Redesigning a nanobody against an insect glutathione S-transferase, one step at a time

Let's begin with the two chains. The target is glutathione S-transferase 1-1 from Neoptera, the large group of winged insects, and the sequence here may be one domain of it: MDFYYLPGSAPCRSVLLTAKNLGIELNKKLLNLMAGEHLTPEFLKINPQHTIPTLVDDGFALWESRAILVYLVEKYGKDDALFPKCPKKQAVVNQRLYFDMGTLYKSLADYYYPQIFAKQPADPELYKKIEVAFDFLNTFLEGNNYVAGDQLTVADLAILASVSTFEVLKFDFSKYANVARWYENAKKIPGWDENWEGCLEFKKFLD
The binder is a nanobody, a single antibody domain, and this is where it starts: DVQLVESGGGLVQPGGSLRLSCAASESISSWLVMAWYRQGPGEQRELVAVILDGIWENYADSVKGRFTISRDNAKNMVYLLMSNLRPEDTAVYYCNRGGKDPWGQGTQVTVSS

Structure prediction before any mutation:
Amino acid sequence: MDFYYLPGSAPCRSVLLTAKNLGIELNKKLLNLMAGEHLTPEFLKINPQHTIPTLVDDGFALWESRAILVYLVEKYGKDDALFPKCPKKQAVVNQRLYFDMGTLYKSLADYYYPQIFAKQPADPELYKKIEVAFDFLNTFLEGNNYVAGDQLTVADLAILASVSTFEVLKFDFSKYANVARWYENAKKIPGWDENWEGCLEFKKFLD
Amino acid sequence: DVQLVESGGGLVQPGGSLRLSCAASESISSWLVMAWYRQGPGEQRELVAVILDGIWENYADSVKGRFTISRDNAKNMVYLLMSNLRPEDTAVYYCNRGGKDPWGQGTQVTVSS
Repeated sequence: MDFYYLPGSAPCRSVLLTAKNLGIELNKKLLNLMAGEHLTPEFLKINPQHTIPTLVDDGFALWESRAILVYLVEKYGKDDALFPKCPKKQAVVNQRLYFDMGTLYKSLADYYYPQIFAKQPADPELYKKIEVAFDFLNTFLEGNNYVAGDQLTVADLAILASVSTFEVLKFDFSKYANVARWYENAKKIPGWDENWEGCLEFKKFLD
Repeated sequence: DVQLVESGGGLVQPGGSLRLSCAASESISSWLVMAWYRQGPGEQRELVAVILDGIWENYADSVKGRFTISRDNAKNMVYLLMSNLRPEDTAVYYCNRGGKDPWGQGTQVTVSS
């Protein structure tokens, strides 16, 4: 199945982490955003929103990284561990995926992207939103080994890609003891080295 | 070497609409970031809109819901669609590659009753 991506993108790395933990291989297709490859008529026919990651599985096109994670587990998983079928457990996994999209990763983009890509000064009010997001994440991890409970799920893989991006941007989350504990254990998850290499690719935008 | 030419400004009544255009002297397909800035009389240049195609876009609070940034790489153009214009939108408008030299001369937008 074809996977259109860039390694510097946290949403793309969450898909790579999930594929690795499922033991499946992706036909990786670098989509060079600097060359405008996401805006060609060919790519727009696949994904009219022209975003990455984009997956094509036997003619089925899907984008939105967090939807791709769930699709891969449900179609190719040997069991339901990464996306439990129990309604209450699954609801919490989904809740954490939406938290990553709308609170955690959003706080990263809102604070850092204007500075990196538009030479804007740091905004202290947006920095506070990062701290609030990490306070919530720390609370979710109190008494839990994983972000959605007692087992590894796609929510951990999505949030790992986000948190590792904060680390390469030099955000200090050591005061969030539960997050720090979780993160050090998360570095042992299969695919960590590839994820971190992607973070180093993202770091190149900090010139 | 790179030149940016803004156009489409003019005099417009409050509540009116304008579309600003920006032509670059070289291909913008490799430019991840494009943005619009504005500078009113005696003011500093401020960010109005920014687009990282396929990743992120953002607007100044004062223009959210009224302005839309877009780009057409095939035509080598960047646009700012402005609607429901207000007198405080009066400024010289500049397109730019994320706050980097060089800058164009800009295009004047004047909103007056």

Residues are numbered straight along each chain as shown, not by an antibody scheme. Glutathione S-transferases are enzymes best known for attaching glutathione to other molecules, often as part of detoxification.

The site on the target is mostly helix surface, with some loop. Leu33, Met34, Leu39, Tyr113, Phe117 and Phe205 make much of it greasy. Around them sit polar or charged groups: His38, His50, Asp110, Lys119 and Gln120.

The starting nanobody meets this surface mainly with its first two binding loops, CDR1 and CDR2. In CDR1, Leu32 rests against the target's Leu33 and Met34, and Val33 against Phe117. In CDR2, Leu52 also covers Phe117, Asp53 reaches His38 and Leu39, Ile55 meets Leu33, and Trp56 spreads over Ala109, Tyr113 and Pro114. From the framework, the side chain of Tyr37 hydrogen-bonds to the backbone of the target's Ala118, while Leu47 sits on Ala118 and Gln120.

Every structure and every outcome in this talk is a computer prediction judged at the interface, not a laboratory measurement. Each step is compared with the running best, and a step replaces it only by doing better.

Step one makes two swaps in CDR1, S30D and L32I. The pair scores below the running best, so the start stays in place. The original Ser30 only grazes the target's Met34 and Ala35, while Leu32 has firm contact with Leu33 and Met34. With the swaps in, the model gives no reliable placement for either residue. One possible reason is that a charged aspartate gains little beside such greasy neighbors, but the two swaps can't be separated.

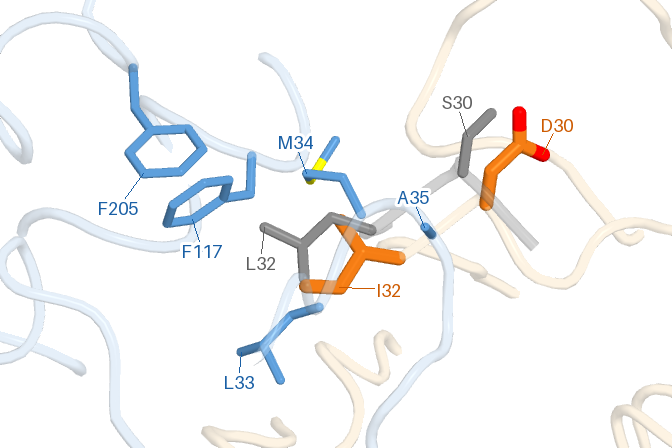
S30D and L32I near the target's Leu33, Met34, Ala35, Phe117 and Phe205, with old side chains in gray, new ones in orange and the target in blue. Dashes in these pictures mark polar contacts in a single prediction; the text counts only contacts that most of the models share.

Step two pairs S30Q in CDR1 with G98R in CDR3, the third binding loop. This version is expected to be a weaker binder, and the start is kept. Gly98 lies lightly along the target's Phe117, Ala118 and Lys119, and Ser30 is again the light touch on Met34 and Ala35. Neither new side chain settles into a trustworthy position. Arginine brings a positive charge close to the positive Lys119, which may count against it.

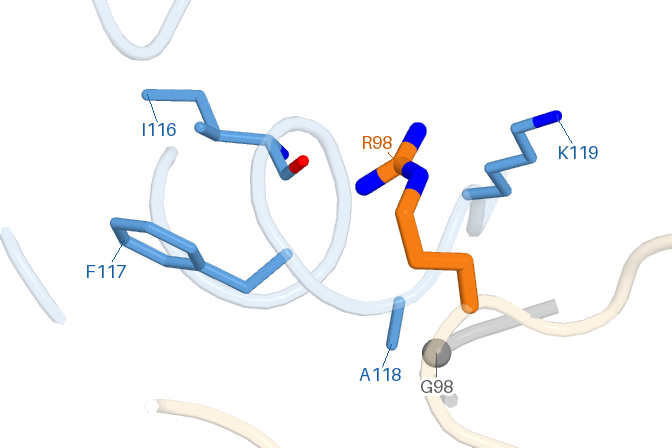
G98R, laid onto the earlier design's pose, near the target's Ile116, Phe117, Ala118 and Lys119.

Step three stays in CDR2 with L52E and G54A. Together they are expected to reduce affinity, and the running best is unchanged. Leu52 covers the target's Phe117, and Gly54 skims past His38, His50, Thr51 and Ile52. Once swapped, neither position can be read with confidence. A charged glutamate is probably a poor partner for a phenylalanine ring, though G54A may share the blame.

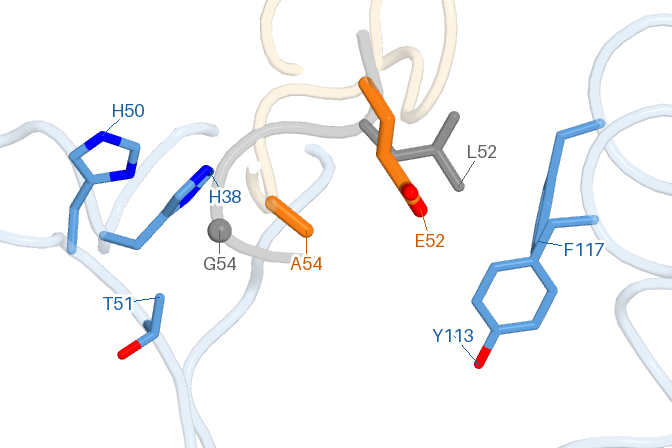
L52E and G54A near the target's His38, His50, Thr51, Tyr113 and Phe117.

Step four tests position 52 alone, with L52Y. It scores below the running best and is set aside. The leucine's contact with the target's Phe117 has no dependable replacement in the model. Tyrosine is aromatic, but it is also bulkier than leucine and carries a polar hydroxyl, and either feature may fit badly here.

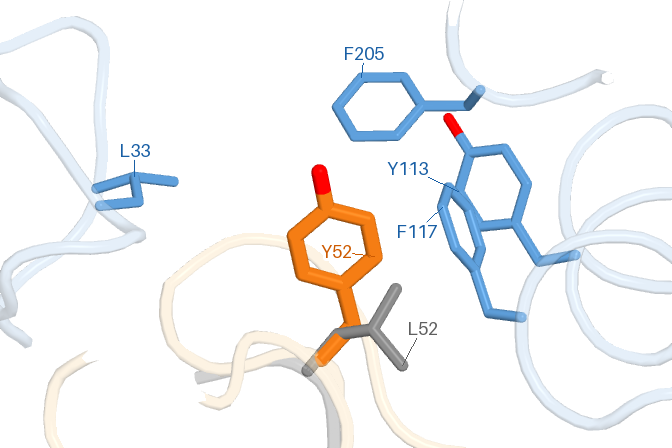
L52Y near the target's Leu33, Tyr113, Phe117 and Phe205.

Step five moves one place along CDR2, to D53H. It is expected to be a weaker binder than the start, which remains the running best. Asp53 hydrogen-bonds to the target's His38 through its own backbone and also rests on Leu39. For His53 the model offers no clear arrangement. The larger ring may be hard to accommodate where aspartate sits.

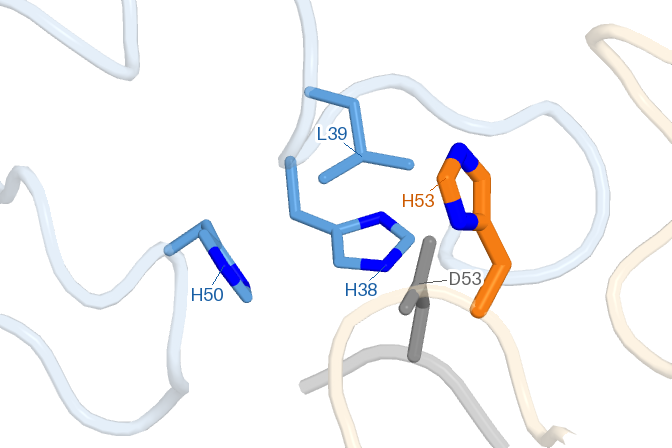
D53H near the target's His38, Leu39 and His50.

Step six is a single swap in CDR3, G99D. It scores below the running best, so nothing carries forward. Gly99 has only a slight touch on the target's Lys119, and Asp99 has no pose we can rely on. Opposite charges would suggest a benefit beside that lysine, so the contacts don't explain this result.

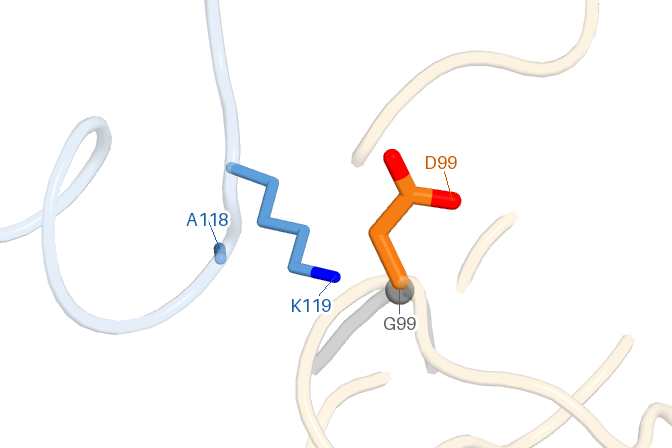
G99D near the target's Ala118 and Lys119.

Step seven returns to positions 30 and 98, now with S30V and G98F. The pair is expected to reduce affinity, and the start holds its place. As before, the serine brushes the target's Met34 and Ala35, and the glycine brushes Phe117, Ala118 and Lys119. Both replacements are greasy, which might seem suited to this surface, yet neither finds a convincing position. The contacts give no clear reason, and the swaps aren't tested apart.

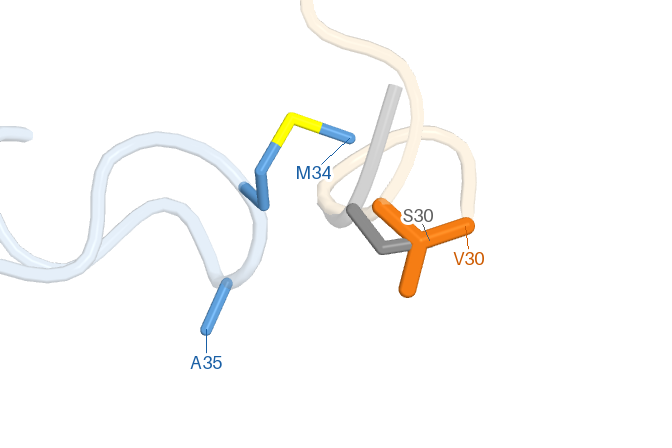
S30V, laid onto the earlier design's pose, near the target's Met34 and Ala35.

Step eight changes CDR2 twice, with D53G and I55R. This design scores below the running best and is dropped. Asp53 gives up its backbone hydrogen bond to the target's His38 and its contact with Leu39, and Ile55 gives up its contact with Leu33, with nothing certain in return. Putting a charged arginine where a greasy side chain met a leucine is a likely cost, but D53G could contribute too.

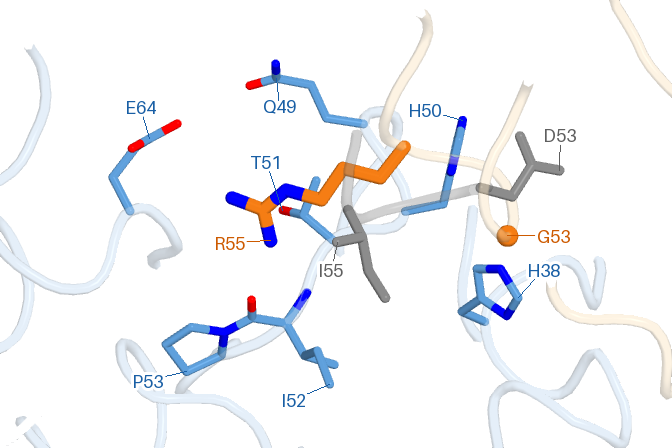
D53G and I55R, laid onto the earlier design's pose, near the target's His38, Gln49, His50, Thr51, Ile52, Pro53 and Glu64.

Step nine goes back to CDR1 with L32F alone. It scores above the running best and takes its place. Leu32 covers the target's Leu33 and Met34; Phe32 keeps both and adds Phe117. The broader aromatic ring probably lets one side chain cover more of this greasy patch.

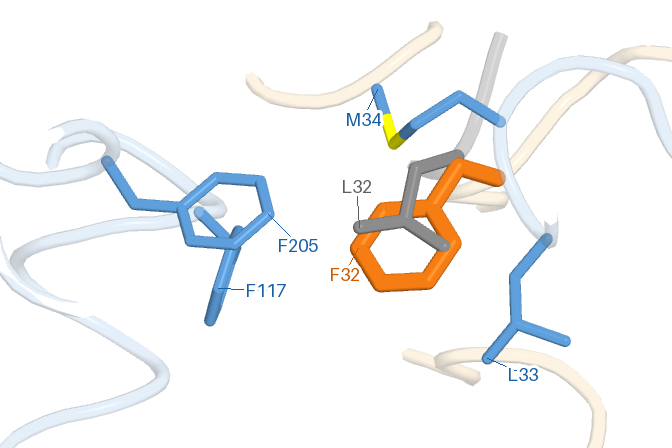
L32F near the target's Leu33, Met34, Phe117 and Phe205.

Step ten takes that new phenylalanine and makes F32Y. The result is expected to be a far weaker binder, so Phe32 stays. Its contacts with the target's Leu33, Met34 and Phe117 are no longer predicted with any certainty. The swap adds just one hydroxyl, so a polar group among greasy neighbors is the likeliest problem.

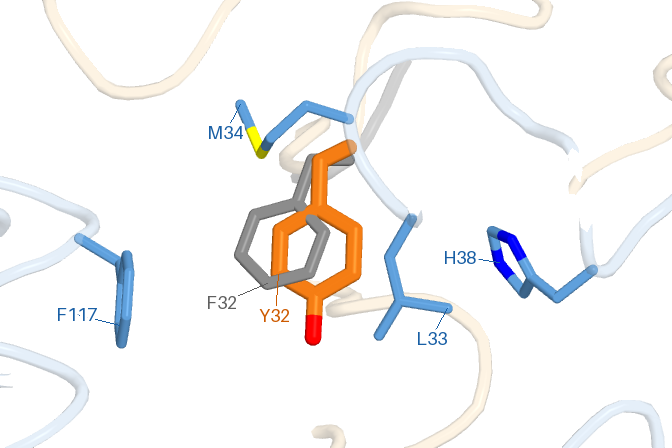
F32Y near the target's Leu33, Met34, His38 and Phe117.

Step eleven tries the same position with F32M. It scores far below the running best, and Phe32 stays again. Methionine is greasy too, but the model can't place it securely against the target's Leu33, Met34 and Phe117. What it lacks is the flat aromatic ring, which may be what matters here.

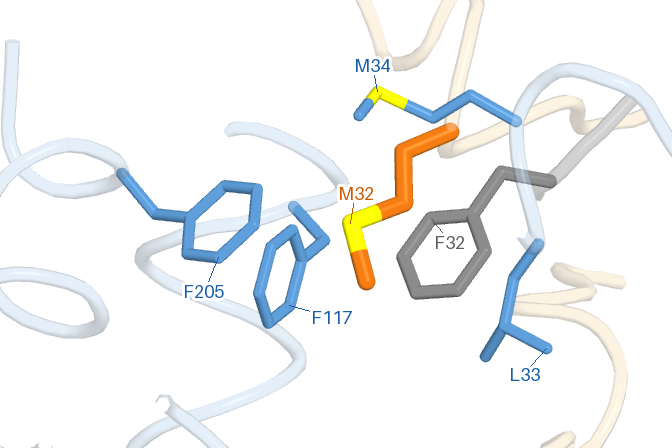
F32M near the target's Leu33, Met34, Phe117 and Phe205.

Step twelve combines L52I in CDR2 with K100E in CDR3. The pair is expected to enhance affinity, and both swaps join the running best. Ile52 keeps the contact with the target's Phe117 that leucine had. Lys100 hardly meets the target's Lys119, whereas Glu100 forms a salt bridge with it. Trading a like charge for an opposite one is a sensible source of the gain, although L52I isn't tested without it.

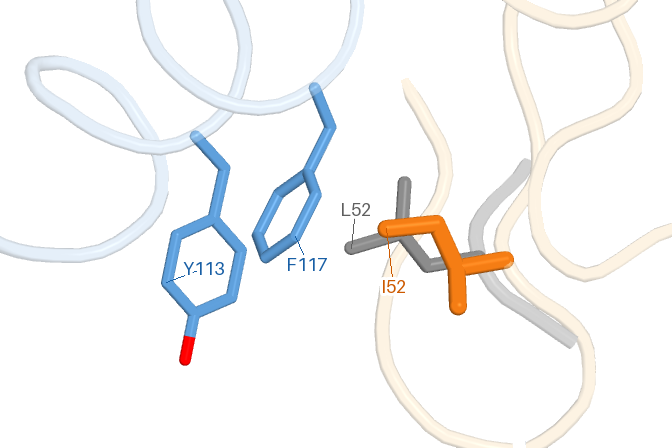
L52I near the target's Tyr113 and Phe117.

Step thirteen alters both of those positions again, with I52T and E100D. This version scores far below the running best, and Ile52 and Glu100 are retained. The isoleucine's contact with the target's Phe117 and the glutamate's salt bridge to Lys119 both disappear from what the model can state confidently. Threonine is smaller and more polar than isoleucine, and aspartate is shorter than glutamate. Either change could hurt, and the step doesn't say which one does.

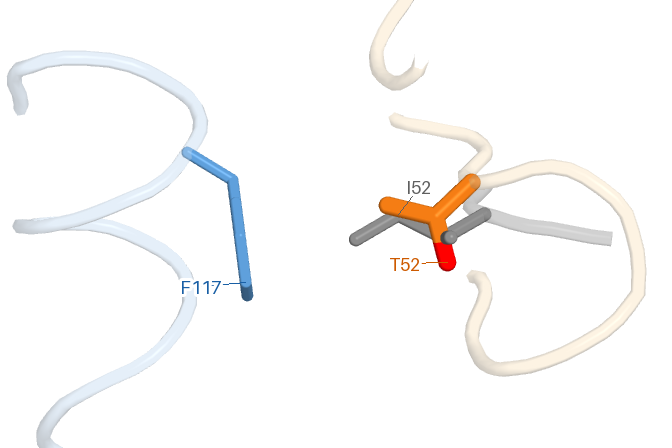
I52T near the target's Phe117.

Step fourteen is one swap in CDR1, S29L. It is expected to reduce affinity, so Ser29 remains. On contacts alone we might guess otherwise. Ser29 only skims the target's Gly36, while Leu29 gains a backbone-to-backbone hydrogen bond with Gly36 and rests against Leu39. The contacts don't account for the drop, a useful reminder that more contact doesn't always mean a better prediction.

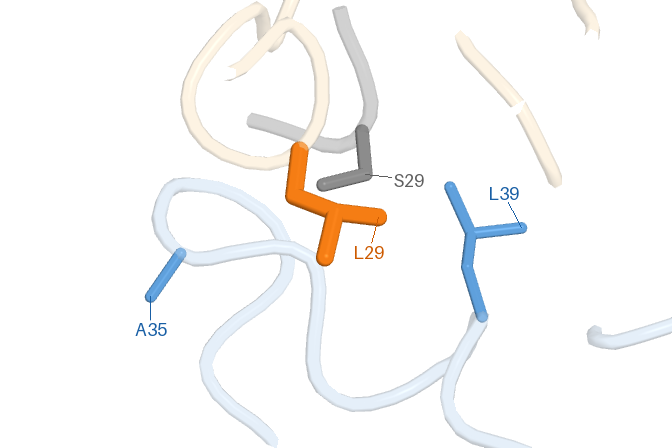
S29L near the target's Ala35 and Leu39.

Step fifteen pairs M34L in CDR1 with D53S in CDR2. It scores above the running best, and both swaps are carried forward. Position 34 has no lasting contact with the target before or after. At 53, aspartate's backbone hydrogen bond to the target's His38 and its contact with Leu39 give way to a hydrogen bond from Ser53 to His38. Nearby, Ile52 and Ile55 both gain contact with Tyr113, and Trp56 gains Asp110. Serine's small, uncharged side chain may suit this spot, but M34L could also be helping.

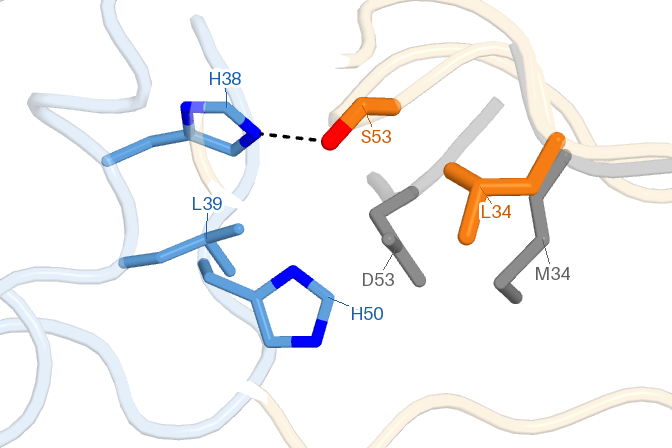
M34L and D53S near the target's His38, Leu39 and His50.

Step sixteen joins V33E in CDR1 to G54L in CDR2. The design is expected to be a far weaker binder, and the running best stands. Val33 sits against the target's Phe117, and Gly54 passes close to His38, His50, Thr51 and Ile52; the model is unsure of both replacements. A charge facing Phe117 is a plausible culprit, with the bulk of Leu54 as another.

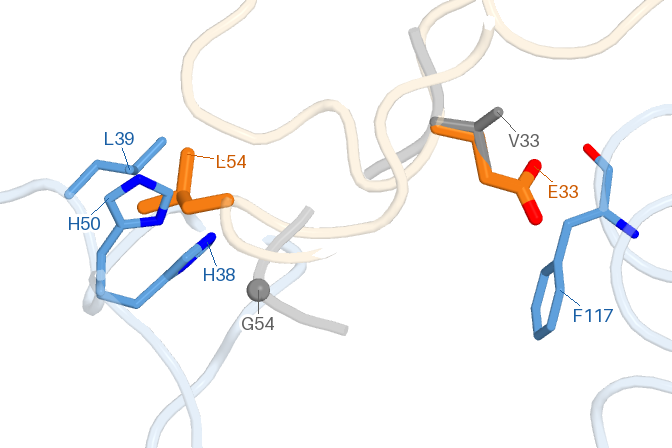
V33E and G54L, laid onto the earlier design's pose, near the target's His38, Leu39, His50 and Phe117.

Step seventeen combines S53T in CDR2 with G99D in CDR3. It scores far below the running best, so Ser53 and Gly99 stay. Several contacts look richer: Thr53 hydrogen-bonds to the target's His38 through its backbone and touches His38 and Leu39, Asp99 rests on Lys119, and Trp56 gains a hydrogen bond to Asp110. Elsewhere, though, Phe32 loses Phe205 and Leu47 loses Ala118. Those losses of greasy contact may outweigh the gains.

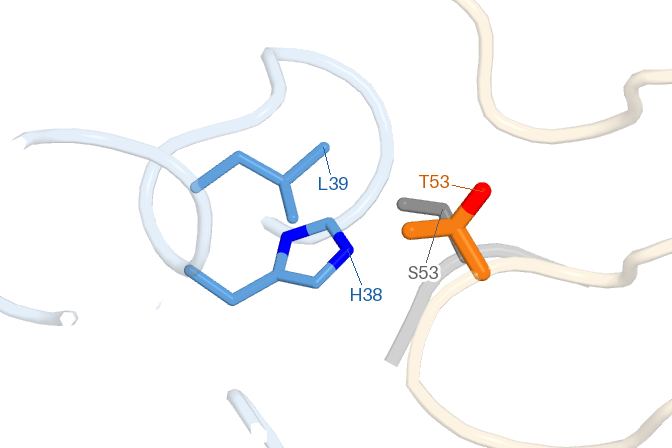
S53T near the target's His38 and Leu39.

That closes the series, and the overall best is the design from step fifteen. It carries L32F, M34L, L52I, D53S and K100E, and it scores far above the start. Here is its sequence: DVQLVESGGGLVQPGGSLRLSCAASESISSWFVLAWYRQGPGEQRELVAVIISGIWENYADSVKGRFTISRDNAKNMVYLLMSNLRPEDTAVYYCNRGGEDPWGQGTQVTVSS

In its confidently predicted interface, Phe32 covers the target's Leu33, Met34, Phe117 and Phe205, and Trp56 spans Ala109, Asp110, Tyr113 and Pro114. Framework residue Arg71 also rests on Leu39. The salt bridge from Glu100 is not among the confident contacts of this final model, so its role remains less certain.

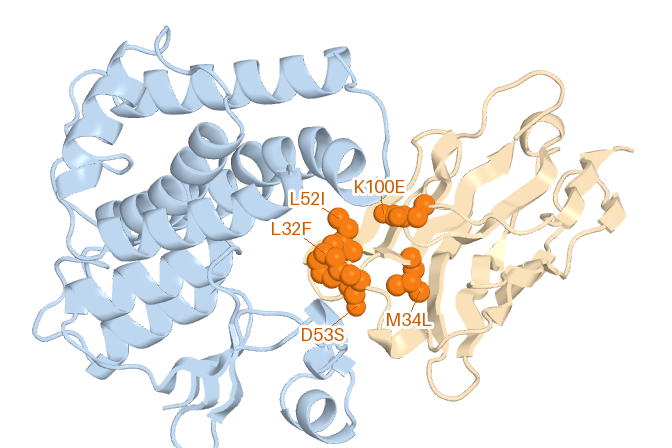
The whole final complex, with the target in pale blue, the binder in pale orange and the side chains that differ from the start as orange spheres.

So what does this target want from a binder, as far as the predictions go? Above all, they favor a greasy core. Position 32 wants phenylalanine: tyrosine and methionine each fall far short when tested alone. Position 52 wants a compact, greasy side chain against Phe117. Isoleucine is in the best design, tyrosine does worse alone, and glutamate and threonine do worse in pairs. Val33, Ile55 and Trp56 complete that core, and the charged swaps tried at 33 and 55 both sit in losing pairs.

Position 53 seems to favor something small that can hydrogen-bond to His38. Serine does well alongside M34L, histidine does worse alone, and glycine and threonine do worse in company. At position 100, glutamate looks suited to Lys119, though it is never tested by itself.

As for what to avoid, the predictions advise against aspartate at 99, which loses alone and again in a pair, and against leucine at 29. They also give no encouragement for replacing Ser30, Gly98 or Gly54, though those swaps are only ever tried in pairs. Keep the greasy center, place charge only where the target offers its opposite, and don't judge a swap by its new contacts alone.